User: The target is 2-C-methyl-D-erythritol 4-phosphate cytidylyltransferase from Psychrosphaera, and the binder is a nanobody.
Target sequence: MAQTFSVVIPASGIGKRMQANMAKQYLPLMNKTVLEHTIHCFLDMPQVDEVVVAIAEHDEQFATLELAKHPKIHTVLGGKERANSVFNALDYLRNKNGSWVMVHDAARPCLEQKDILNLARECFTNNHAGILATQVRDTMKRTISNSNLINKTEDRENLWHALTPQCCDVKQLHKALSEQISSDGVINPAITDEASALELAGFPVAIVAGSGKNIKITQPEDLELAEYYIKSKINEF
Starting nanobody: QVQLVESGGGLVQAGGSLRLSCAASGFTFDIKSMAWYRQAPGKEREWVAAISGNGRYTKYADSVKGRFTISRDNAKNTVYLQMNSLKPEDTAVYYCYVSLYSDYWGQGTQVTVSA

The predicted pose of the binder on its target:
């Protein structure tokens, strides 16, 4: 029996910004928004049940997108931080029949389906959490605390850049996050991704090597690179 | 080349039924979500219903929920809209839709519901 998974896209980050700005996931990219390209990485996959998009309370833009009508799309209200938004989406999913979830950054529009499938296979076969990652290739320096002076060069062997999606059991991640969110909604600052919460809760998390094309849009030049990668995918079909 | 061809429209009395069809070609049909939209004279095009590639998930606009059923036959590359309990307000041109790298629309089929 082929296993399936749901997807969580935390898209409530407003990115405190100037009056002309918009959240990075809504930046235009190739006749759509970054968010639309990101979500479309999953929508056509028969292995995907629902795509749960956590949006800000005042988000008036998501509902105007054509894909908001897609039958796999469900929205929840996000929270103050990324982890709160993920938690809200998991609270919805934990009441469903499926057990697996992939959490994916809203601003990673270049994710390839082969990497999604490789991640799912690792997690399903071994019954443990996993994340996409790329191996560190550059020499890594650690500074002295609160200084620009180098303390040491880190050993880069077995060192990886964490990417998303991050794949795990819905109930395990819900529990791991709930233990790190205070009653007033404040998240433990040690939690930087889903894997870090799982690690603190004592769950094993595997690395799955993914493509370096799976970039996160954080600066304007990233849009040009994303456009290049997306165009190369279109030309392959 | 992507093509969407609607058929099955016509004139029907209120309370009646029609079944629309949309024949699709030029893309991998069985993995793509398909939708129906409609546009009444002088109004903006509005979403009616959507169905996932394998047919497992469906959504409907509130105005048609319980009366319309979207379905698909992947062996025939065809999506359907069964419209029951039709009302004069359902009078519109009905369009088949798919989103790939671009949005694609059919030519439309006229549905007219007389009082």
């Amino acid at each position: 029996m082929a296993q399936t998974f749901s997807v969580v896209i935390p898209a409530s980050g407003i990115g405190k910004r100037m009056q002309a700005n918009m959240a990075k996931q809504y930046l235009p990219l190739m006749n759509k928004t970054v968010l639309e390209h990101t979500i479309h990485c999953f929508l056509d996959m028969p292995q995907v049940d629902e795509v749960v998009v956590a949006i800000a309370e005042h988000d008036e833009q998501f509902a105007t997108l054509e894909l908001a009508k897609h039958p796999k799309i469900h929205t929840v209200l996000g929270g103050k931080e990324r982890a709160n938004s993920v938690f809200n989406a998991l609270d919805y999913l934990r009441n469903k029949n499926g057990s697996w979830v992939m959490v994916h950054d809203a601003a990673r529009p270049c994710l390839e389906q082969k990497d999604i499938l490789n991640l799912a296979r690792e997690c399903f076969t071994n019954n443990h959490a996993g994340i996409l990652a790329t191996q560190v290739r550059d020499t890594m320096k650690r500074t002295i605390s609160n200084s620009n002076l180098i303390n040491k060069t880190e050993d880069r062997e077995n060192l990886w850049h964490a990417l998303t999606p991050q794949c795990c059991d819905v109930k395990q991640l819900h529990k791991a996050l709930s233990e790190q969110i205070s009653s007033d909604g404040v998240i433990n600052p040690a939690i930087t991704d889903e894997a870090s919460a799982l690690e603190l809760a004592g769950f094993p998390v595997a690395i799955v090597a993914g493509s370096g094309k799976n970039i996160k849009i954080t600066q304007p030049e990233d849009l040009e690179l994303a456009e290049y990668y997306i165009k190369s995918k279109i030309n392959e079909f | 080349q992507v093509q969407l061809v609607e058929s099955g429209g016509g004139l029907v009395q209120a309370g009646g039924s029609l079944r629309l069809s949309c024949a699709a070609s030029g893309f991998t049909f069985d993995i793509k979500s398909m939708a129906w939209y409609r546009q009444a004279p002088g109004k903006e095009r509005e979403w009616v219903a959507a169905i996932s590639g394998n047919g497992r998930y469906t959504k409907y606009a509130d105005s048609v929920k319980g009366r319309f059923t979207i379905s698909r036959d992947n062996a025939k590359n065809t999506v359907y809209l069964q419209m029951n309990s039709l009302k004069p307000e359902d009078t519109a041109v009905y369009y088949c839709y798919v989103s790939l790298y671009s949005d694609y629309w059919g030519q439309g089929t006229q549905v007219t519901v007389s009082a």
Residues are numbered sequentially along each chain, and every effect on binding discussed here was computed by a structure prediction model scoring the interface, not measured. Take Ser99Ile first, in the binder's CDR3: a small polar side chain becomes a larger, greasy one. What happens?

Expert: This design is predicted to bind more tightly, so Ser99Ile joins the baseline. Ser99 hydrogen-bonds to the target's Lys32; Ile99 gives that up and rests against the target's His70 instead. The pose shifts too. The binder's Ser33 gains a hydrogen bond to His70, and Ser33 and Ser52 both reach Pro71, while Tyr57 loses its hydrogen bond to Asp49 and Tyr101 leaves Ile234. A likely reason is that the bulkier hydrophobic side chain covers more surface, though the shift makes its own share hard to separate.

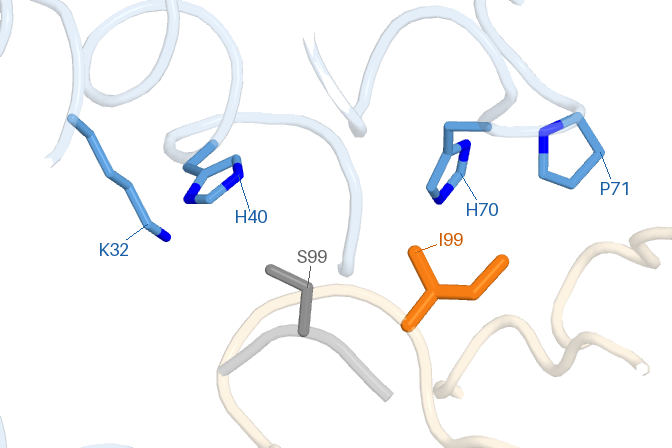
Ser99Ile in close-up, with the old side chain in gray, the new one in orange and the target's Lys32, His40, His70 and Pro71 in blue. Dashes in these pictures mark polar contacts in a single prediction; the text goes by what most predictions agree on, which may be fewer bonds.

User: Now CDR1. Lys32Tyr swaps a positive charge for an aromatic ring. How does it do?

Expert: It is predicted to be very harmful, and the baseline stays as it is. The binder's Lys32 forms a salt bridge with the target's Asp44 and lies against it. Tyrosine carries no positive charge to offer that aspartate, which probably accounts for much of the loss. The model doesn't settle on a reliable placement for this variant, so there are no new contacts to interpret.

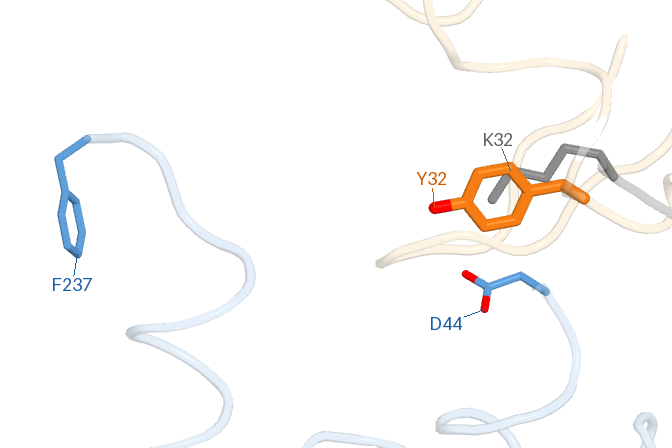
Lys32Tyr in close-up, with the target's Asp44 and Phe237.

User: Arg56Tyr makes a similar exchange in CDR2, again a positive charge for a ring. Does it fare any differently?

Expert: No, this design also ranks far worse, and Arg56 is kept. Arginine makes a salt bridge with the target's Asp49. Tyr56 has only a marginal contact with Asn97 in its place. The lost charge pairing is the simplest explanation: an aromatic ring can't replace it, and here it finds little else to touch.

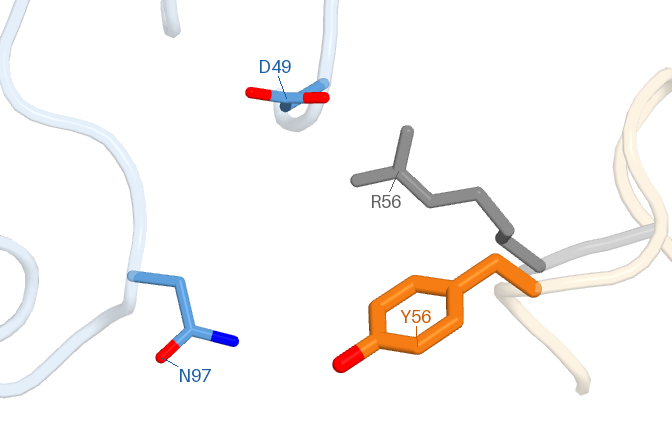
Arg56Tyr in close-up, with the target's Asp49 and Asn97.

User: What about Tyr101Thr in CDR3, which trims a large aromatic side chain to a small polar one?

Expert: It is predicted to bind more weakly, so the tyrosine remains. The contacts don't say why. In the baseline Tyr101 has no lasting contact with the target, and neither does Thr101. The ring may matter in some way that a list of contacts doesn't capture, but that is a guess.

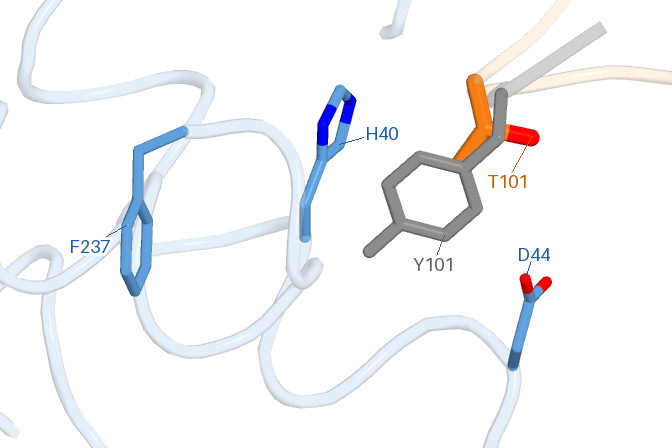
Tyr101Thr in close-up, with the target's His40, Asp44 and Phe237.

User: Next to it in CDR3 is Leu100. What does Leu100Thr do, replacing a greasy side chain with a smaller, more polar one?

Expert: It is predicted to be harmless: the design ranks about level with the baseline, and the change is not carried forward. Leu100 sits against the target's His40 and Leu43, whereas Thr100 touches Phe237. The binder's Phe27 and Tyr104 also pick up contacts with Phe237. Those gains may offset what the leucine gave up, which would suggest that its original contacts were replaceable.

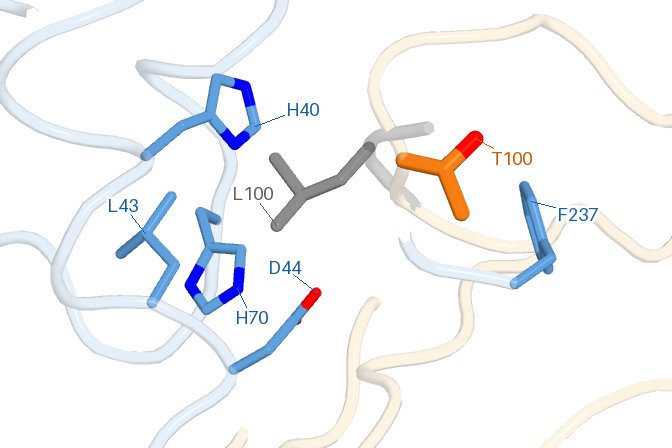
Leu100Thr in close-up, with the target's His40, Leu43, Asp44, His70 and Phe237.

User: And if the same position gets a large aromatic ring instead, Leu100Phe?

Expert: This one ranks better than the baseline, and Phe100 is carried forward alongside Ile99. Leu100 touches His40 and Leu43. Phe100 keeps His40, leaves Leu43, and adds the target's Lys32, Glu36, His37 and Leu67, while its backbone hydrogen-bonds to that same Lys32. Elsewhere, the binder's Val2 and Phe27 reach Phe237 and Tyr57 regains Lys72, but Ser33 and Ser52 let go of Pro71. The broader hydrophobic ring plausibly helps by covering more of the target.

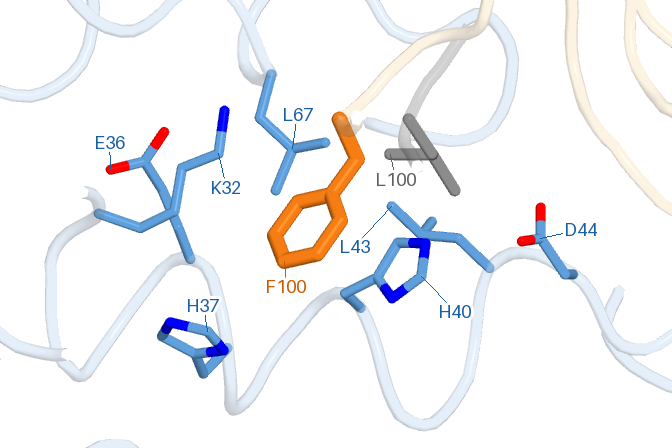
Leu100Phe in close-up, with the target's Lys32, Glu36, His37, His40, Leu43, Asp44 and Leu67.

User: With both changes in the baseline, consider Tyr97Arg, also in CDR3. It trades an aromatic ring for a positive charge.

Expert: It is predicted to bind more weakly, and Tyr97 stays. That may surprise, because the arginine does find a partner. Tyr97 hydrogen-bonds to the target's Glu66 and lies against it; Arg97 forms a salt bridge with the same residue, and the binder's Tyr37 adds a hydrogen bond there. Meanwhile Tyr101 loses His40 and Tyr104 loses Phe237. Those lost aromatic contacts may outweigh the new charge pairing.

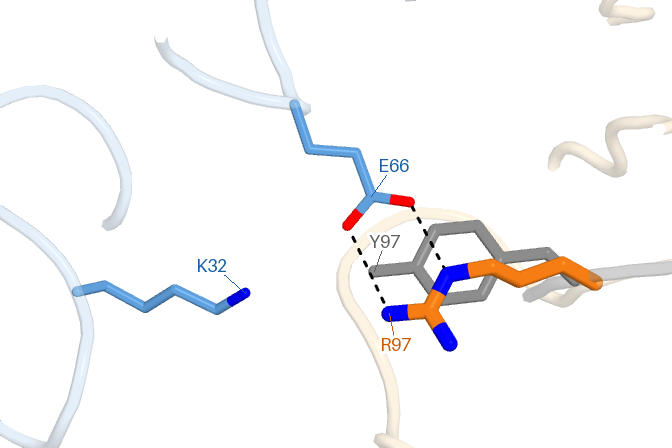
Tyr97Arg in close-up, with the target's Lys32 and Glu66.

User: Back to CDR2 for Tyr57His, which puts a smaller, polar ring in place of tyrosine.

Expert: The prediction barely moves, so this change is harmless but not adopted. Tyr57 hydrogen-bonds to the target's Asp49 and packs against Asp49, Pro71 and Lys72. His57 keeps all of that and adds a hydrogen bond to the backbone of Asp49. In exchange, the neighbouring Arg56 loses its salt bridge with Asp49. The gain and the loss may roughly cancel.

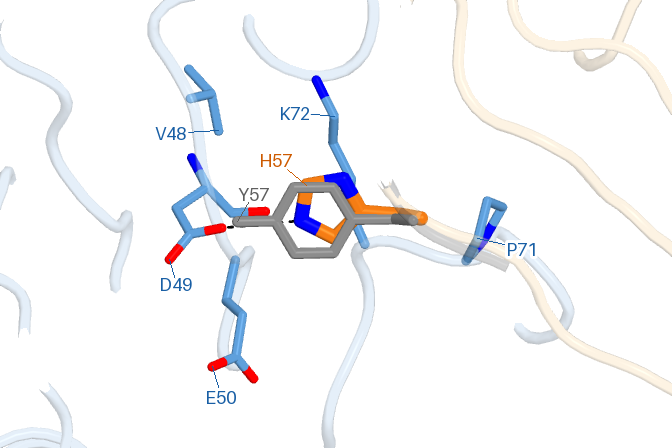
Tyr57His in close-up, with the target's Val48, Asp49, Glu50, Pro71 and Lys72.

User: Return to position 100. Phe100Tyr keeps the ring and adds a hydroxyl group. What follows?

Expert: The design ranks worse than the baseline, and Phe100 is retained. Tyr100 still touches the target's Lys32 and His40 and hydrogen-bonds to His37, but its packing against Glu36, His37 and Leu67 is gone. Its backbone now hydrogen-bonds to Glu66 rather than Lys32. The added polarity probably suits this spot less well, so one extra hydrogen bond doesn't make up for the lost packing.

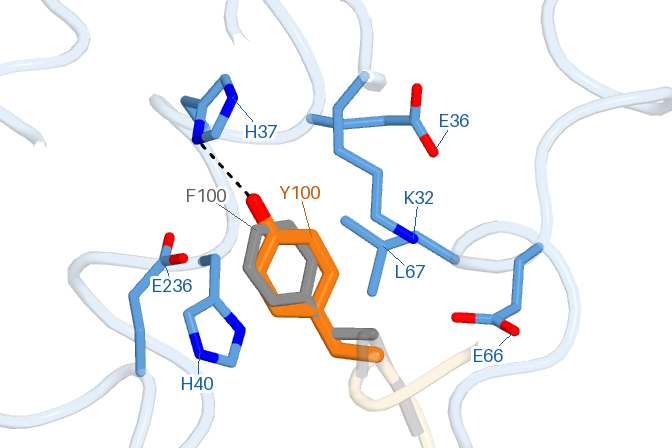
Phe100Tyr in close-up, with the target's Lys32, Glu36, His37, His40, Glu66, Leu67 and Glu236.

User: In CDR1, Ser33Arg replaces a small side chain with a long, charged one. Is there a place for it?

Expert: Apparently not: it is predicted to bind far more weakly, and Ser33 stays. The serine hydrogen-bonds to the target's His70 and sits against it. With arginine, the model gives no placement worth trusting, so the new side chain's contacts can't be described. Its much greater size is a plausible cause, since the serine is already in direct contact with the target.

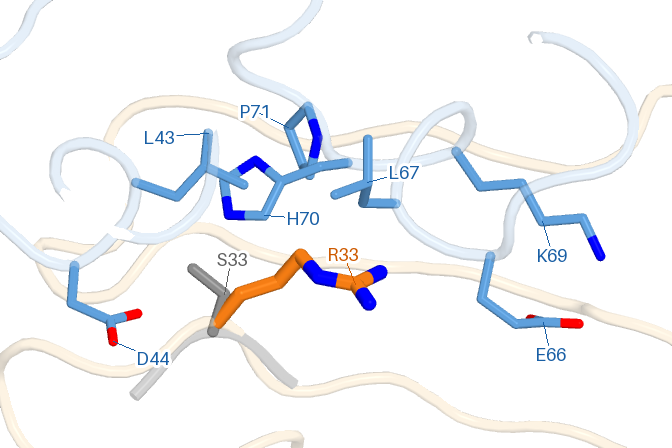
Ser33Arg in close-up, with the target's Leu43, Asp44, Glu66, Leu67, Lys69, His70 and Pro71.

User: Ser102Glu, in CDR3, introduces a negative charge. How does that design compare?

Expert: It ranks about the same as the baseline, and the serine is left in place. Ser102 hydrogen-bonds to the target's Lys32. Glu102 might be expected to pair with that lysine by charge, yet it only grazes Lys32 and Asn31. With one hydrogen bond lost and no salt bridge gained, the near-tie suggests that this contact contributes little.

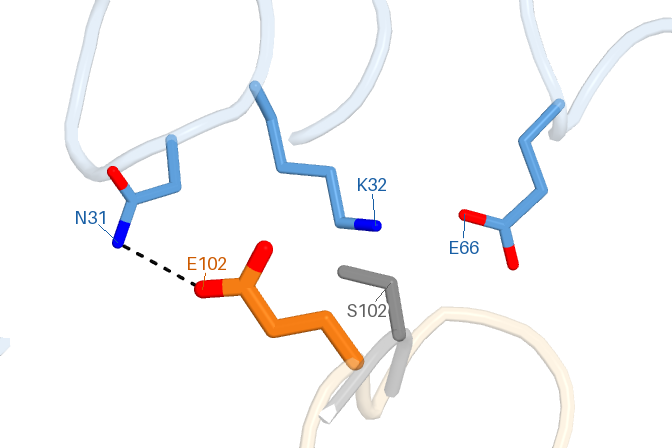
Ser102Glu in close-up, with the target's Asn31, Lys32 and Glu66.

User: Then Lys59Ile in CDR2, where a charged side chain gives way to a purely hydrophobic one?

Expert: It is predicted to be severely harmful, so Lys59 is kept. The lysine's side chain hydrogen-bonds to the backbone of the target's His70 and Ile73 and also rests on His70 and Pro71. Isoleucine's side chain can't form hydrogen bonds, which likely explains much of the drop. No dependable pose emerges for the variant.

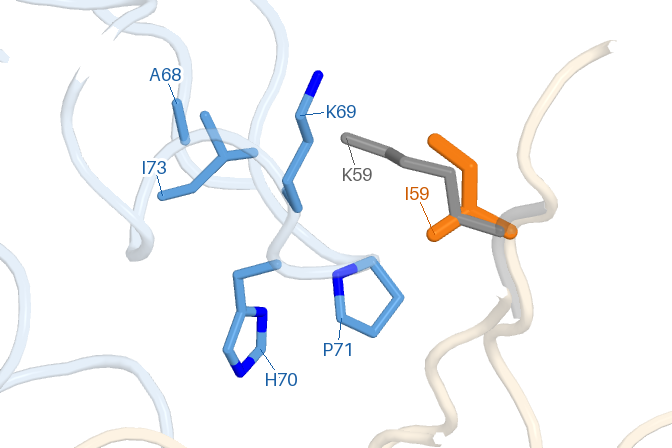
Lys59Ile in close-up, with the variant laid onto the earlier design's pose and the target's Ala68, Lys69, His70, Pro71 and Ile73.

User: Position 100 again: Phe100Pro exchanges the aromatic ring for a compact, rigid residue.

Expert: This design ranks far below the baseline, and Phe100 holds its place. Pro100 touches only the target's His40, losing Lys32, Glu36, His37 and Leu67 along with the backbone hydrogen bond to Lys32. The binder's Val2, Phe27 and Lys32 also come away from Phe237, though Ile31 gains Pro46 and Ser33 gains Pro71. The smaller side chain probably can't cover what the phenylalanine does.

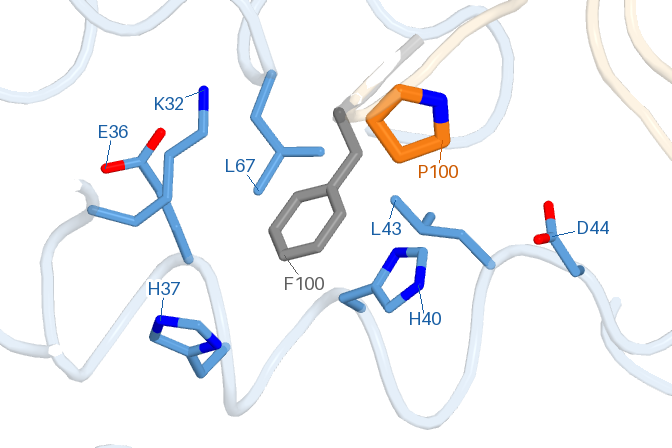
Phe100Pro in close-up, with the target's Lys32, Glu36, His37, His40, Leu43, Asp44 and Leu67.

User: And Phe100Ala, which cuts the side chain back to a single methyl group?

Expert: It too is predicted to bind much more weakly, and it is not adopted. Ala100 meets only Phe237, with the phenylalanine's packing and backbone hydrogen bond both gone. Phe27 and Tyr101 lose Phe237, and Tyr57 loses Lys72. Ser33 and Ser52 do reach Pro71, and Tyr101 hydrogen-bonds to His37, but these gains don't rescue the design. The missing bulk is the likeliest reason.

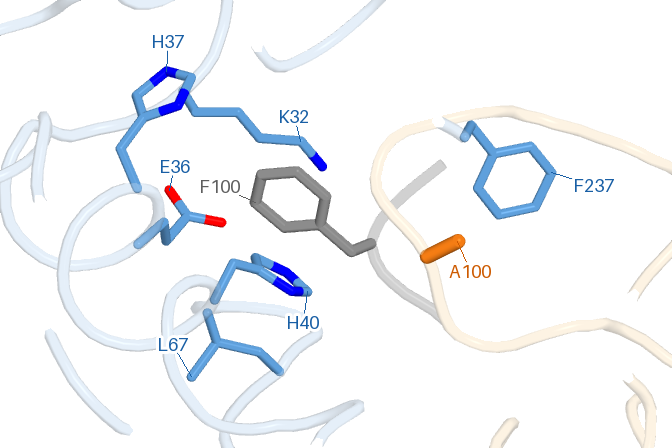
Phe100Ala in close-up, with the target's Lys32, Glu36, His37, His40, Leu67 and Phe237.

User: Finally for CDR3, Ile99Pro, at the position where isoleucine replaced serine.

Expert: It is predicted to bind more weakly, so Ile99 remains. The isoleucine packs against the target's His70; Pro99 makes only a faint contact with Glu66. The effects spread, too: Phe100 loses its backbone hydrogen bond to Lys32, and Val2 and Tyr101 lose Phe237, while Tyr101 gains His37. Proline's rigidity may disturb the loop, though the contacts can't prove it.

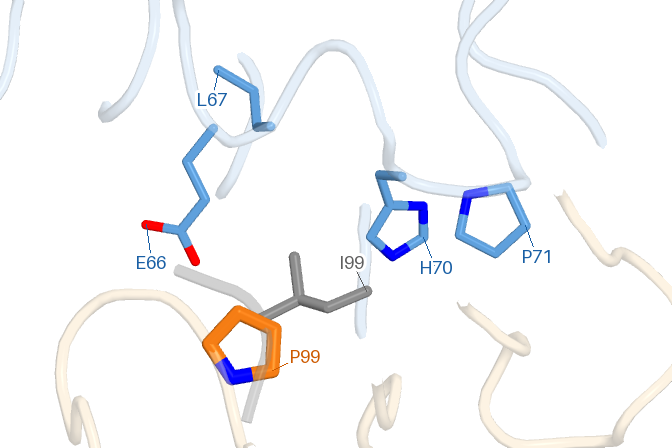
Ile99Pro in close-up, with the target's Glu66, Leu67, His70 and Pro71.

User: So which design stands at the end?

Expert: The best is the starting nanobody with Ser99Ile+Leu100Phe, and it is predicted to bind far more tightly than the start.
Final nanobody: QVQLVESGGGLVQAGGSLRLSCAASGFTFDIKSMAWYRQAPGKEREWVAAISGNGRYTKYADSVKGRFTISRDNAKNTVYLQMNSLKPEDTAVYYCYVIFYSDYWGQGTQVTVSA

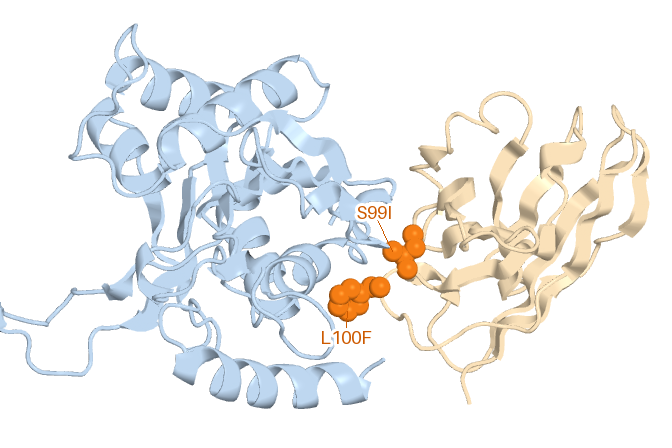
The whole final complex, with the target in pale blue, the binder in pale orange and the side chains that differ from the start, Ile99 and Phe100, as orange spheres.

User: What does this target want from a binder, then?

Expert: The predictions favor positive charge in two places: Lys32 facing the target's Asp44, and Arg56 facing Asp49. Tyrosine at either is predicted to be very costly. Lys59 should keep a side chain that can hydrogen-bond to the backbone of His70 and Ile73, and Ser33, against His70, seems to need to stay small.

In CDR3, position 99 favors isoleucine over both serine and proline. Position 100 favors phenylalanine: leucine ranks lower, with threonine about level with leucine, while tyrosine, proline and alanine all rank below phenylalanine. A large hydrophobic ring is the safest reading there. Tyr97 is preferred to arginine even though arginine pairs with Glu66, so adding charge opposite charge is no guarantee. Tyr101 is also worth keeping over threonine, for reasons the contacts leave open.

Tyr57 and Ser102 look more forgiving, since histidine and glutamate, respectively, change little. The target's Phe237 gathers several hydrophobic and aromatic contacts, from Val2, Phe27, Val98, Tyr101 and Tyr104, but none of these except Tyr101 was varied, so their individual worth is unknown. What to avoid, on these predictions, is removing the charges that face Asp44 and Asp49, crowding Ser33, or shrinking Phe100.